Designing a minibinder against a DcrB-related protein

How can a helical binder grip a surface that is part grease and part charge? This site on a DcrB-related protein from Pasteurellaceae spans a helix, several strands and their loops, with nonpolar side chains lying among polar ones. A binder must cover the former without stranding the latter away from water.

The target, possibly one domain of the protein: MYLFNEGRLNIDTEQWQDKSIMLLANESGQSISISRDFIPWGMTFTEFAEREIASIGKQLTGYQELSRENLNVSNLECVLTEFKWRSPKAGIHQMTLLINYPSIVLMLTATCEGEMTEGQKSHLLAILTSFQTN

The starting binder, 86 residues long: PTEEERERRKRIVLEIINRLIREFLAVKSGGGTLAFVLFLPVVIGKYYLDPNVTDEQIEGLKKQAEEFIKKMKEFAKELEEKAKKQ

Here is the predicted structure of the unmutated complex.
């Protein structure tokens, strides 16, 4: 059974991988996205985070890292990375929280077009760090 | 813009989204998921859902998406080569 917010589908979860991405947006043009990945066998969470953050530096146009820190959220090991990059339409400012969740890595991202103000940054960070397990 | 122009532009962006998804799913190494999940929501939120996106902006997006796909494949290949040397 595959479970989602509104219900369930009779799918063999051994045969079907969850590639879902959740995207929430408000009228101010800010967004929160939620996605998942798996740590390859034999790789630590720290090694995984380093590999994936290196990939965004190679793949996102005009990438500029602003900060990176380790922290705990809901007693789970996390990495918070803040950065900017450029789309043809506008500059993009993101904060991503990588969460070492059992069996997966949760990736929670806040996105603004242009630069986040300090107030926007504080508010969006509070949303990301409000994460709690069920 | 007319409803027909908006619908045409939406279809072009959707084709870019579908191309990005197909190319990501074809990558076997598993590396680079973070970059993809940072890029794809921007394409959806800033292009697909924007009724005022222009043809010039979409053309820029096409070029950026092709470069993203190229670099994603290069990164995946680098990871495969590193795994073989261990």

All structures and outcomes here come from computer prediction, and real binding may differ. Each candidate makes substitutions in the incumbent, the best binder so far, and is compared with it.

Candidate 1. Leu40, in the binder's second helix, only grazes target Ile21. What is the likely effect of Leu40Ile? Result: likely no real change in binding, so the incumbent stays. Isoleucine grazes the same residue, and this marginal position seems indifferent to the swap between isomers.

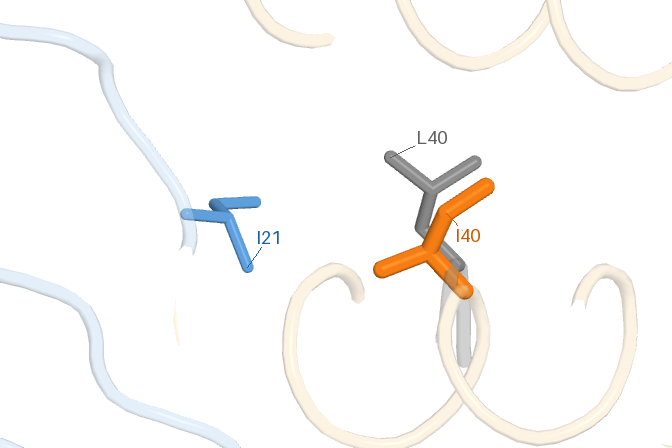
Leu40Ile beside target Ile21, with the old side chain gray, the new one orange and the target's residues blue. Here and below, any dashes link polar atoms that lie close in one sampled model; the text counts only contacts that most of the models share.

Candidate 2. Ile44, in helix 2, rests on target Leu23, while Leu61, in helix 3, brushes target Pro88. Could Ile44Val with Leu61Ala strengthen binding? Result: no, the pair likely weakens it. Both contacts survive, so they do not explain the loss. Smaller side chains may simply bury less nonpolar surface.

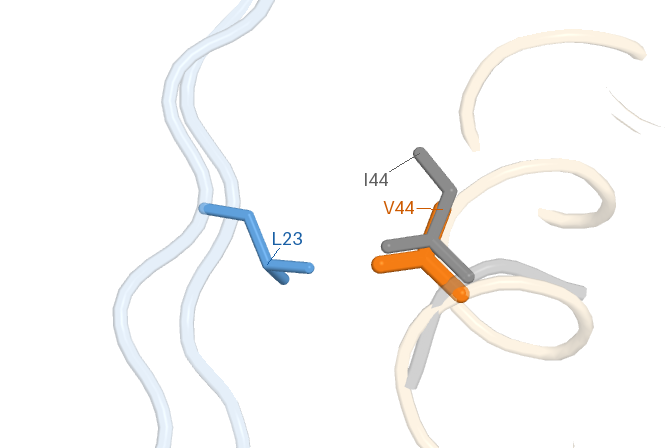
Ile44Val beside target Leu23.

Candidate 3. In helix 2, Leu38 nestles among target Ile56, Leu60, Phe83, Gln94 and Thr109. Tyr47 lies against target Lys89 and hydrogen-bonds to its backbone. Would you call Leu38Pro with Tyr47Ile a gain or a loss? Result: a predicted loss. Pro38 keeps Leu60, Phe83 and a backbone hydrogen bond to Gln94, while Ile47 merely skims target Pro88. Binder Thr33 and Leu34 lose their backbone bonds to target Glu52. Proline may distort the helix, though either substitution could be responsible.

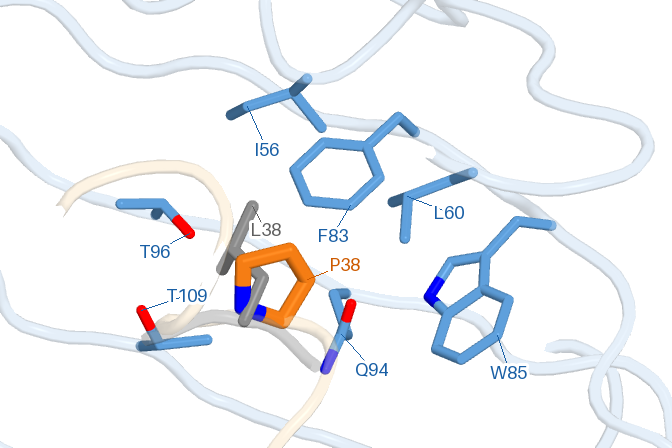
Leu38Pro among target Ile56, Leu60, Phe83, Gln94 and Thr109.

Candidate 4. Ala35, early in helix 2, sits against target Ile56 and Gln59, and Tyr47 holds target Lys89. What are Ala35Tyr and Tyr47Ile likely to do to binding? Result: likely diminish it greatly. The model cannot place this binder on the target with confidence. Ile47 still allowed docking in candidate 3, so crowding by Tyr35 is a reasonable but unproven suspect.

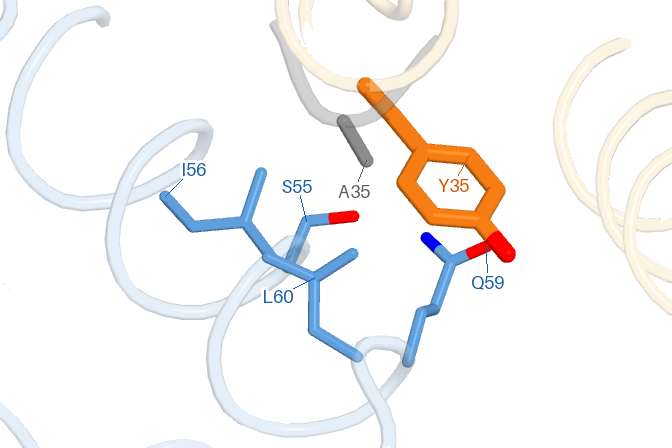
Ala35Tyr with target Ser55, Ile56, Gln59 and Leu60.

Candidate 5. Asp50, in a binder loop, forms a salt bridge with target Lys89. Phe68, in helix 3, covers target Gln59 and Leu60. Should Asp50Tyr with Phe68Val be carried forward? Result: no, the pair seems to undermine predicted binding. Tyr50 hardly reaches Lys89, and Val68 hardly reaches Gln59. Losing the charge pair, the aromatic cover or both could account for it.

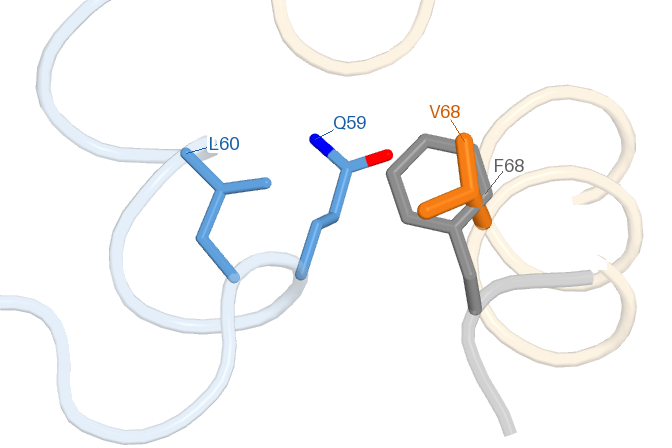
Phe68Val beside target Gln59 and Leu60.

Candidate 6. Gln57, in helix 3, leans on target Lys89. True or false: Gln57Arg would favor binding. Result: false, it is predicted to disfavor binding. Arg57 makes only glancing contact, and binder Tyr47 loses its hold on Lys89, although binder Glu56 gains a salt bridge to it. A positive charge beside the lysine probably unsettles this corner.

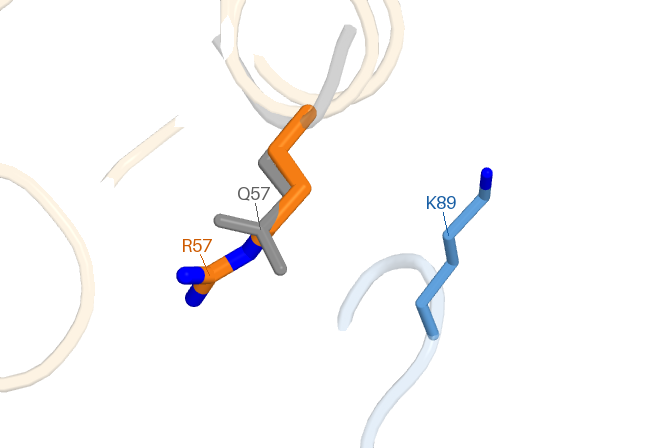
Gln57Arg beside target Lys89.

Candidate 7. Gln64, in helix 3, hydrogen-bonds to target Thr61 and the backbone of target Arg86, and touches target Pro88. What is the likely effect of Gln64Asp? Result: likely a loss in binding. Only the Pro88 contact remains. Aspartate is shorter and lacks glutamine's hydrogen-donating amide, which plausibly costs both bonds.

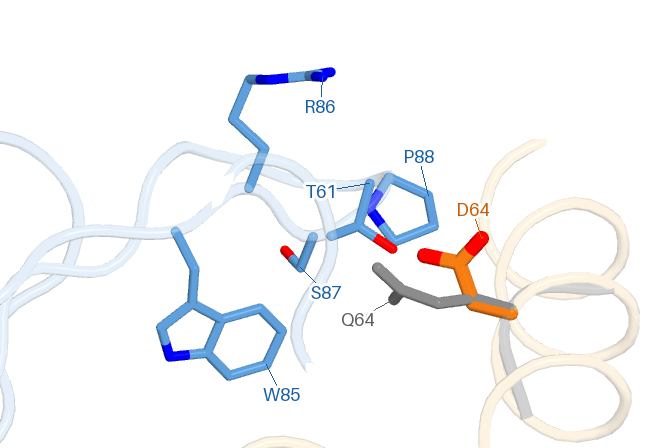
Gln64Asp near target Thr61, Arg86 and Pro88.

Candidate 8. In helix 3, Lys71 lies along target Gln59, and Phe75 against target Ser55 and Lys58. Could Lys71Met with Phe75Lys boost binding? Result: no, the pair likely reduces it sharply. Met71 just brushes Lys58, Lys75 just brushes Ser55, and binder Thr33 and Leu34 lose their backbone bonds to target Glu52. Replacing a ring with a cation near target Arg51 and Lys58 may contribute, but neither substitution is tested alone.

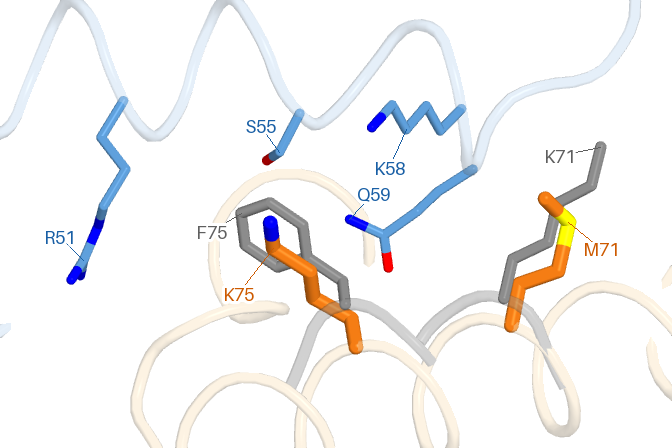
Phe75Lys and Lys71Met facing target Arg51, Ser55, Lys58 and Gln59.

Candidate 9. Tyr47, in helix 2, touches target Lys89 and hydrogen-bonds to its backbone. In your view, is Tyr47Phe a gain or a loss? Result: a predicted gain, making this the incumbent. The hydrogen bond disappears, but the ring now lies across target Ser87, Pro88 and Lys89. Without its hydroxyl it apparently settles more broadly on this surface, which isoleucine scarcely reached in candidate 3.

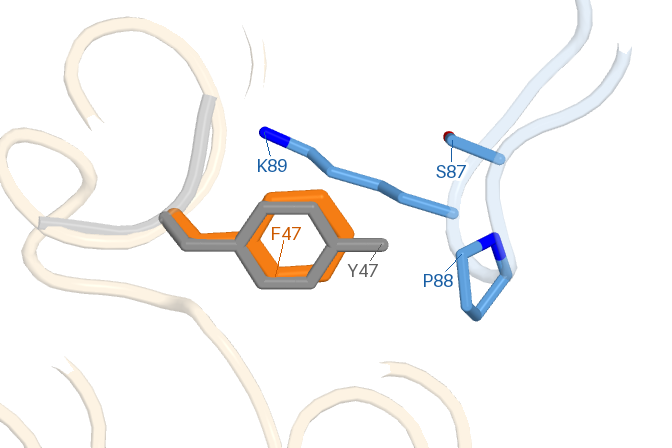
Tyr47Phe beside target Ser87, Pro88 and Lys89.

Candidate 10. Phe39, in helix 2, contacts target Leu60 and Trp85. Phe75, in helix 3, now spans target Arg51, Ser55 and Lys58. What are Phe39Asn and Phe75Glu likely to do to binding? Result: likely diminish it severely. Asn39 retains only Trp85. Glu75 hydrogen-bonds to target Ser55 and Gln59, but binder Glu78 loses its salt bridge to Lys58. The new polar bonds seem poor payment for two aromatic rings.

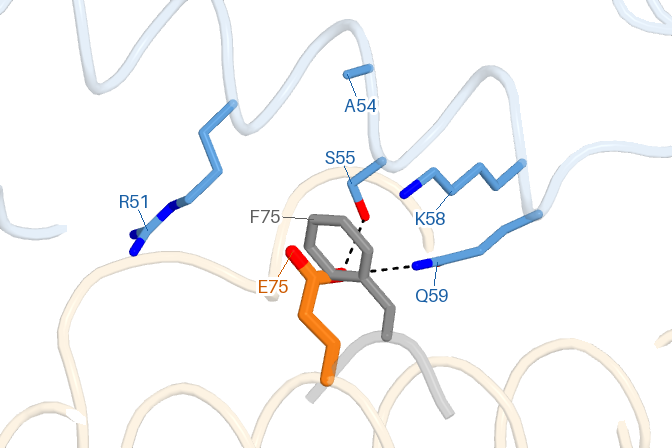
Phe75Glu near target Arg51, Ser55, Lys58 and Gln59.

Candidate 11. Lys71, in helix 3, still rests on target Gln59. Should Lys71Tyr be kept? Result: no, it seems to undermine modelled binding. Tyr71 reaches both Lys58 and Gln59 on the target, yet binder Phe75 loses Lys58, and other packing slips at binder Leu34 and Ile44. The bulky ring may displace its neighbors.

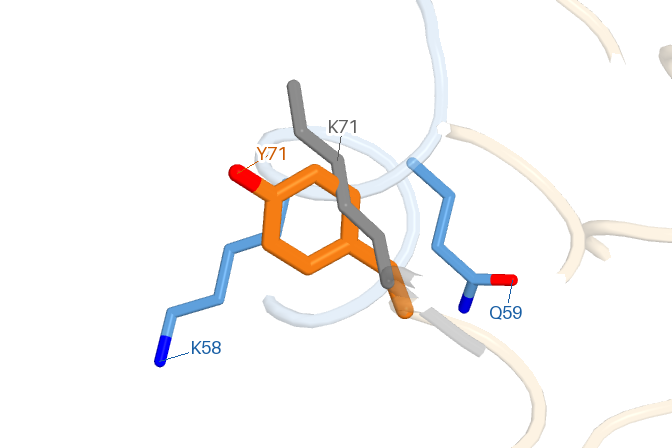
Lys71Tyr beside target Lys58 and Gln59.

Candidate 12. In helix 2, Leu38 meets target Ile56, Leu60, Phe83, Gln94 and Thr109, while Lys46 hydrogen-bonds to the backbones of target Gly29 and Lys89. True or false: Leu38Thr with Lys46Ile would favor binding. Result: true in the prediction, and this becomes the incumbent. Thr38 keeps just Phe83 and the backbone bond to Gln94. Ile46 gives up Gly29, keeps its backbone bond to Lys89 and presses against both Lys89 and target Glu113. That packing and the removal of a positive charge may help, but the credit cannot be divided.

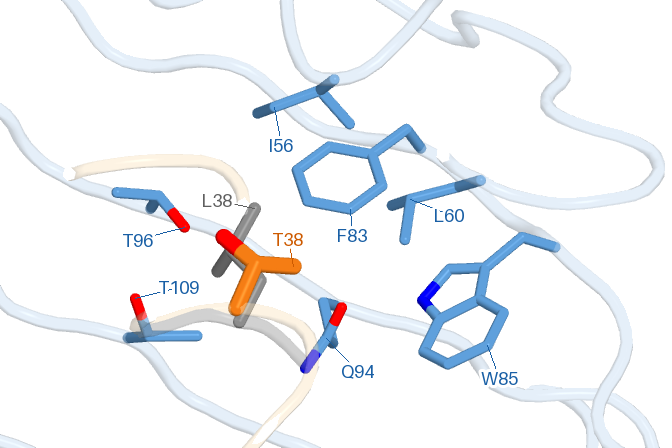
Leu38Thr among target Ile56, Leu60, Phe83, Gln94 and Thr109.

Candidate 13. In helix 2, Leu34 tucks against target Glu52, Ile53, Ile56, Leu98 and Met107, and Pro41 touches target Ser33. What is the likely effect of Leu34Tyr with Pro41Lys? Result: likely a large loss in binding. Tyr34 hydrogen-bonds to target Thr96, and Lys41 to target Ser33 and Thr109. However, the binder's backbone bonds to target Glu52 from position 34 and to target Gln94 from position 38 vanish. Larger, more polar side chains may lever the helix out of place.

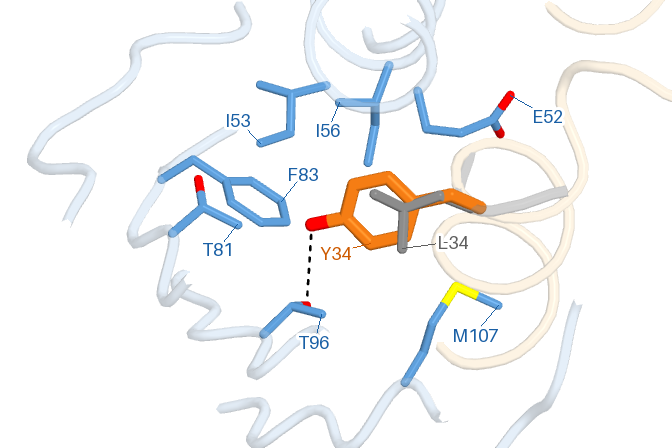
Leu34Tyr among target Glu52, Ile53, Ile56, Thr96 and Met107.

Candidate 14. Gly30, in a binder loop, lightly touches target Asp37 and Arg51, and Lys71, in helix 3, contacts target Gln59. Could Gly30Ile with Lys71Ala boost binding? Result: no, binding likely stays level, and the incumbent remains. Ile30 makes a backbone hydrogen bond to Arg51, and Ala71 still reaches Gln59. Unless the two effects cancel, lysine's length and charge matter little here.

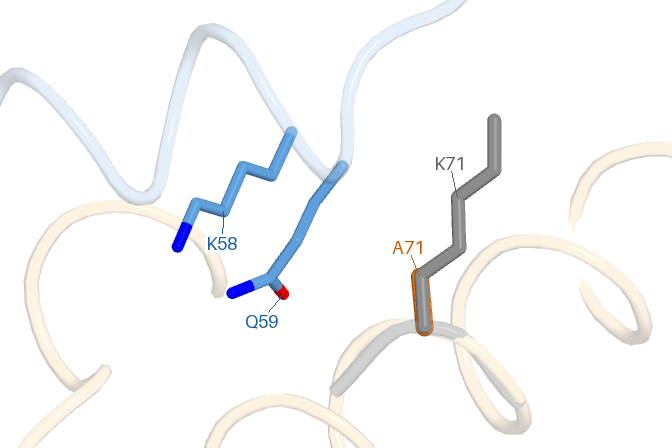
Lys71Ala beside target Lys58 and Gln59.

Candidate 15. The binder's loop residue Gly30 skims target Asp37 and Arg51, and its Gly60, in helix 3, skims target Pro88. Would you call Gly30His with Gly60Met a gain or a loss? Result: seemingly neither, a predicted wash, so neither is kept. His30 bonds to Arg51 through its backbone, and Met60 settles against Pro88. These added contacts appear to be worth little.

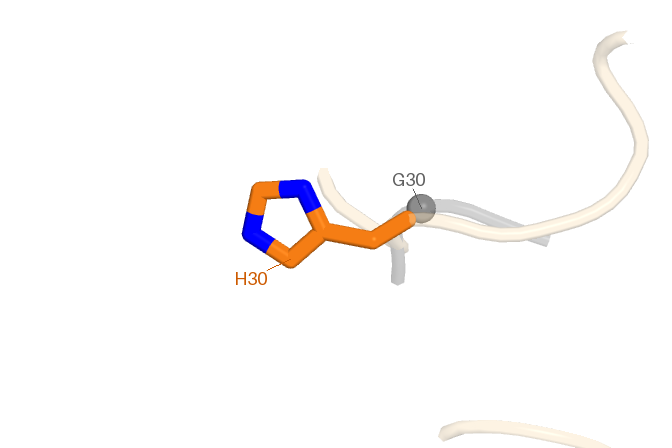
Gly30His, with no target residue near enough to be drawn.

Candidate 16. In helix 2, Val37 sits on target Ile21 and Ser35, while Gly45 has no consistent target contact. What are Val37Tyr and Gly45Thr likely to do to binding? Result: likely enhance it, giving a new incumbent. Tyr37 keeps both contacts and hydrogen-bonds to the backbone of target Lys19. Thr45 meets target Leu23, and binder Pro41 gains target Ile21. Either or both substitutions may help by covering more of the target's strands.

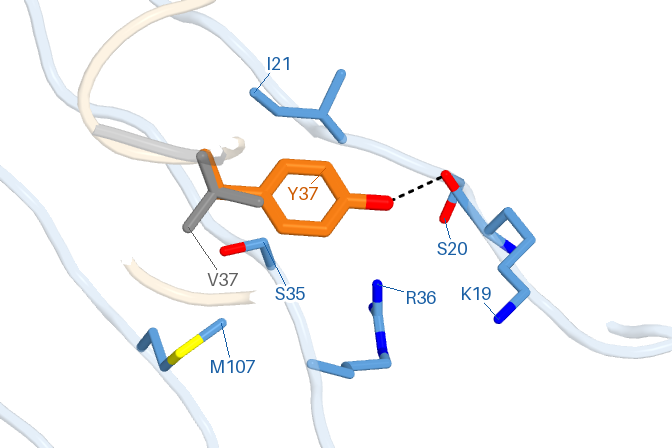
Val37Tyr near target Lys19, Ile21 and Ser35.

Candidate 16 is the best design overall. It carries Val37Tyr, Leu38Thr, Gly45Thr, Lys46Ile and Tyr47Phe, and its predicted binding is far better than the starting binder's, with a confidently modelled interface.

The final sequence: PTEEERERRKRIVLEIINRLIREFLAVKSGGGTLAFYTFLPVVITIFYLDPNVTDEQIEGLKKQAEEFIKKMKEFAKELEEKAKKQ

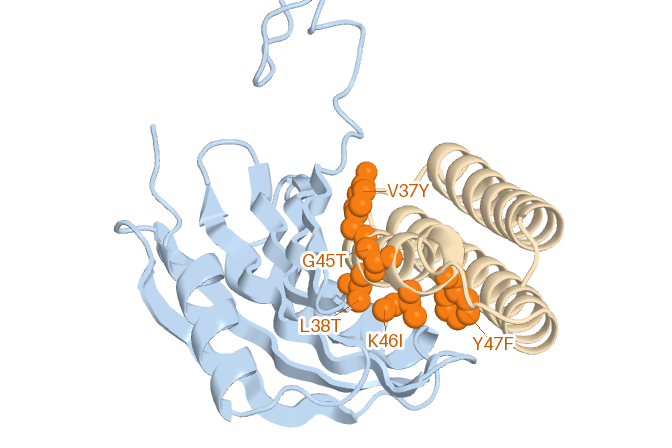
The whole final complex, with the target pale blue, the binder pale orange and side chains that differ from the start as orange spheres.

So what does this target want? The predictions favor an interface carried by binder helix 2: leucine at 34 against target Ile56 and Met107, a small residue at 35, and an aromatic ring at 39 over target Leu60 and Trp85. They favor Tyr37 with Thr45 along the strands, and Thr38 with Ile46, though each is supported only as a pair. Near the target's Pro88 and Lys89, single substitutions give the clearest guidance: phenylalanine at binder position 47, and glutamine at 57 and 64. The favored designs also keep binder Asp50 paired with target Lys89, and Phe68 and Phe75 on the target's helix. Binder positions 30, 40 and 60 look tolerant.

The predictions disfavor arginine at binder position 57, aspartate at 64 and tyrosine at 71. Combined substitutions further caution against tyrosine at 34 or 35, proline at 38, lysine at 41, and polar or charged replacements for the rings at 39 and 75. Avoid buying new side-chain hydrogen bonds at the cost of nonpolar packing or the backbone bonds to target Glu52 and Gln94.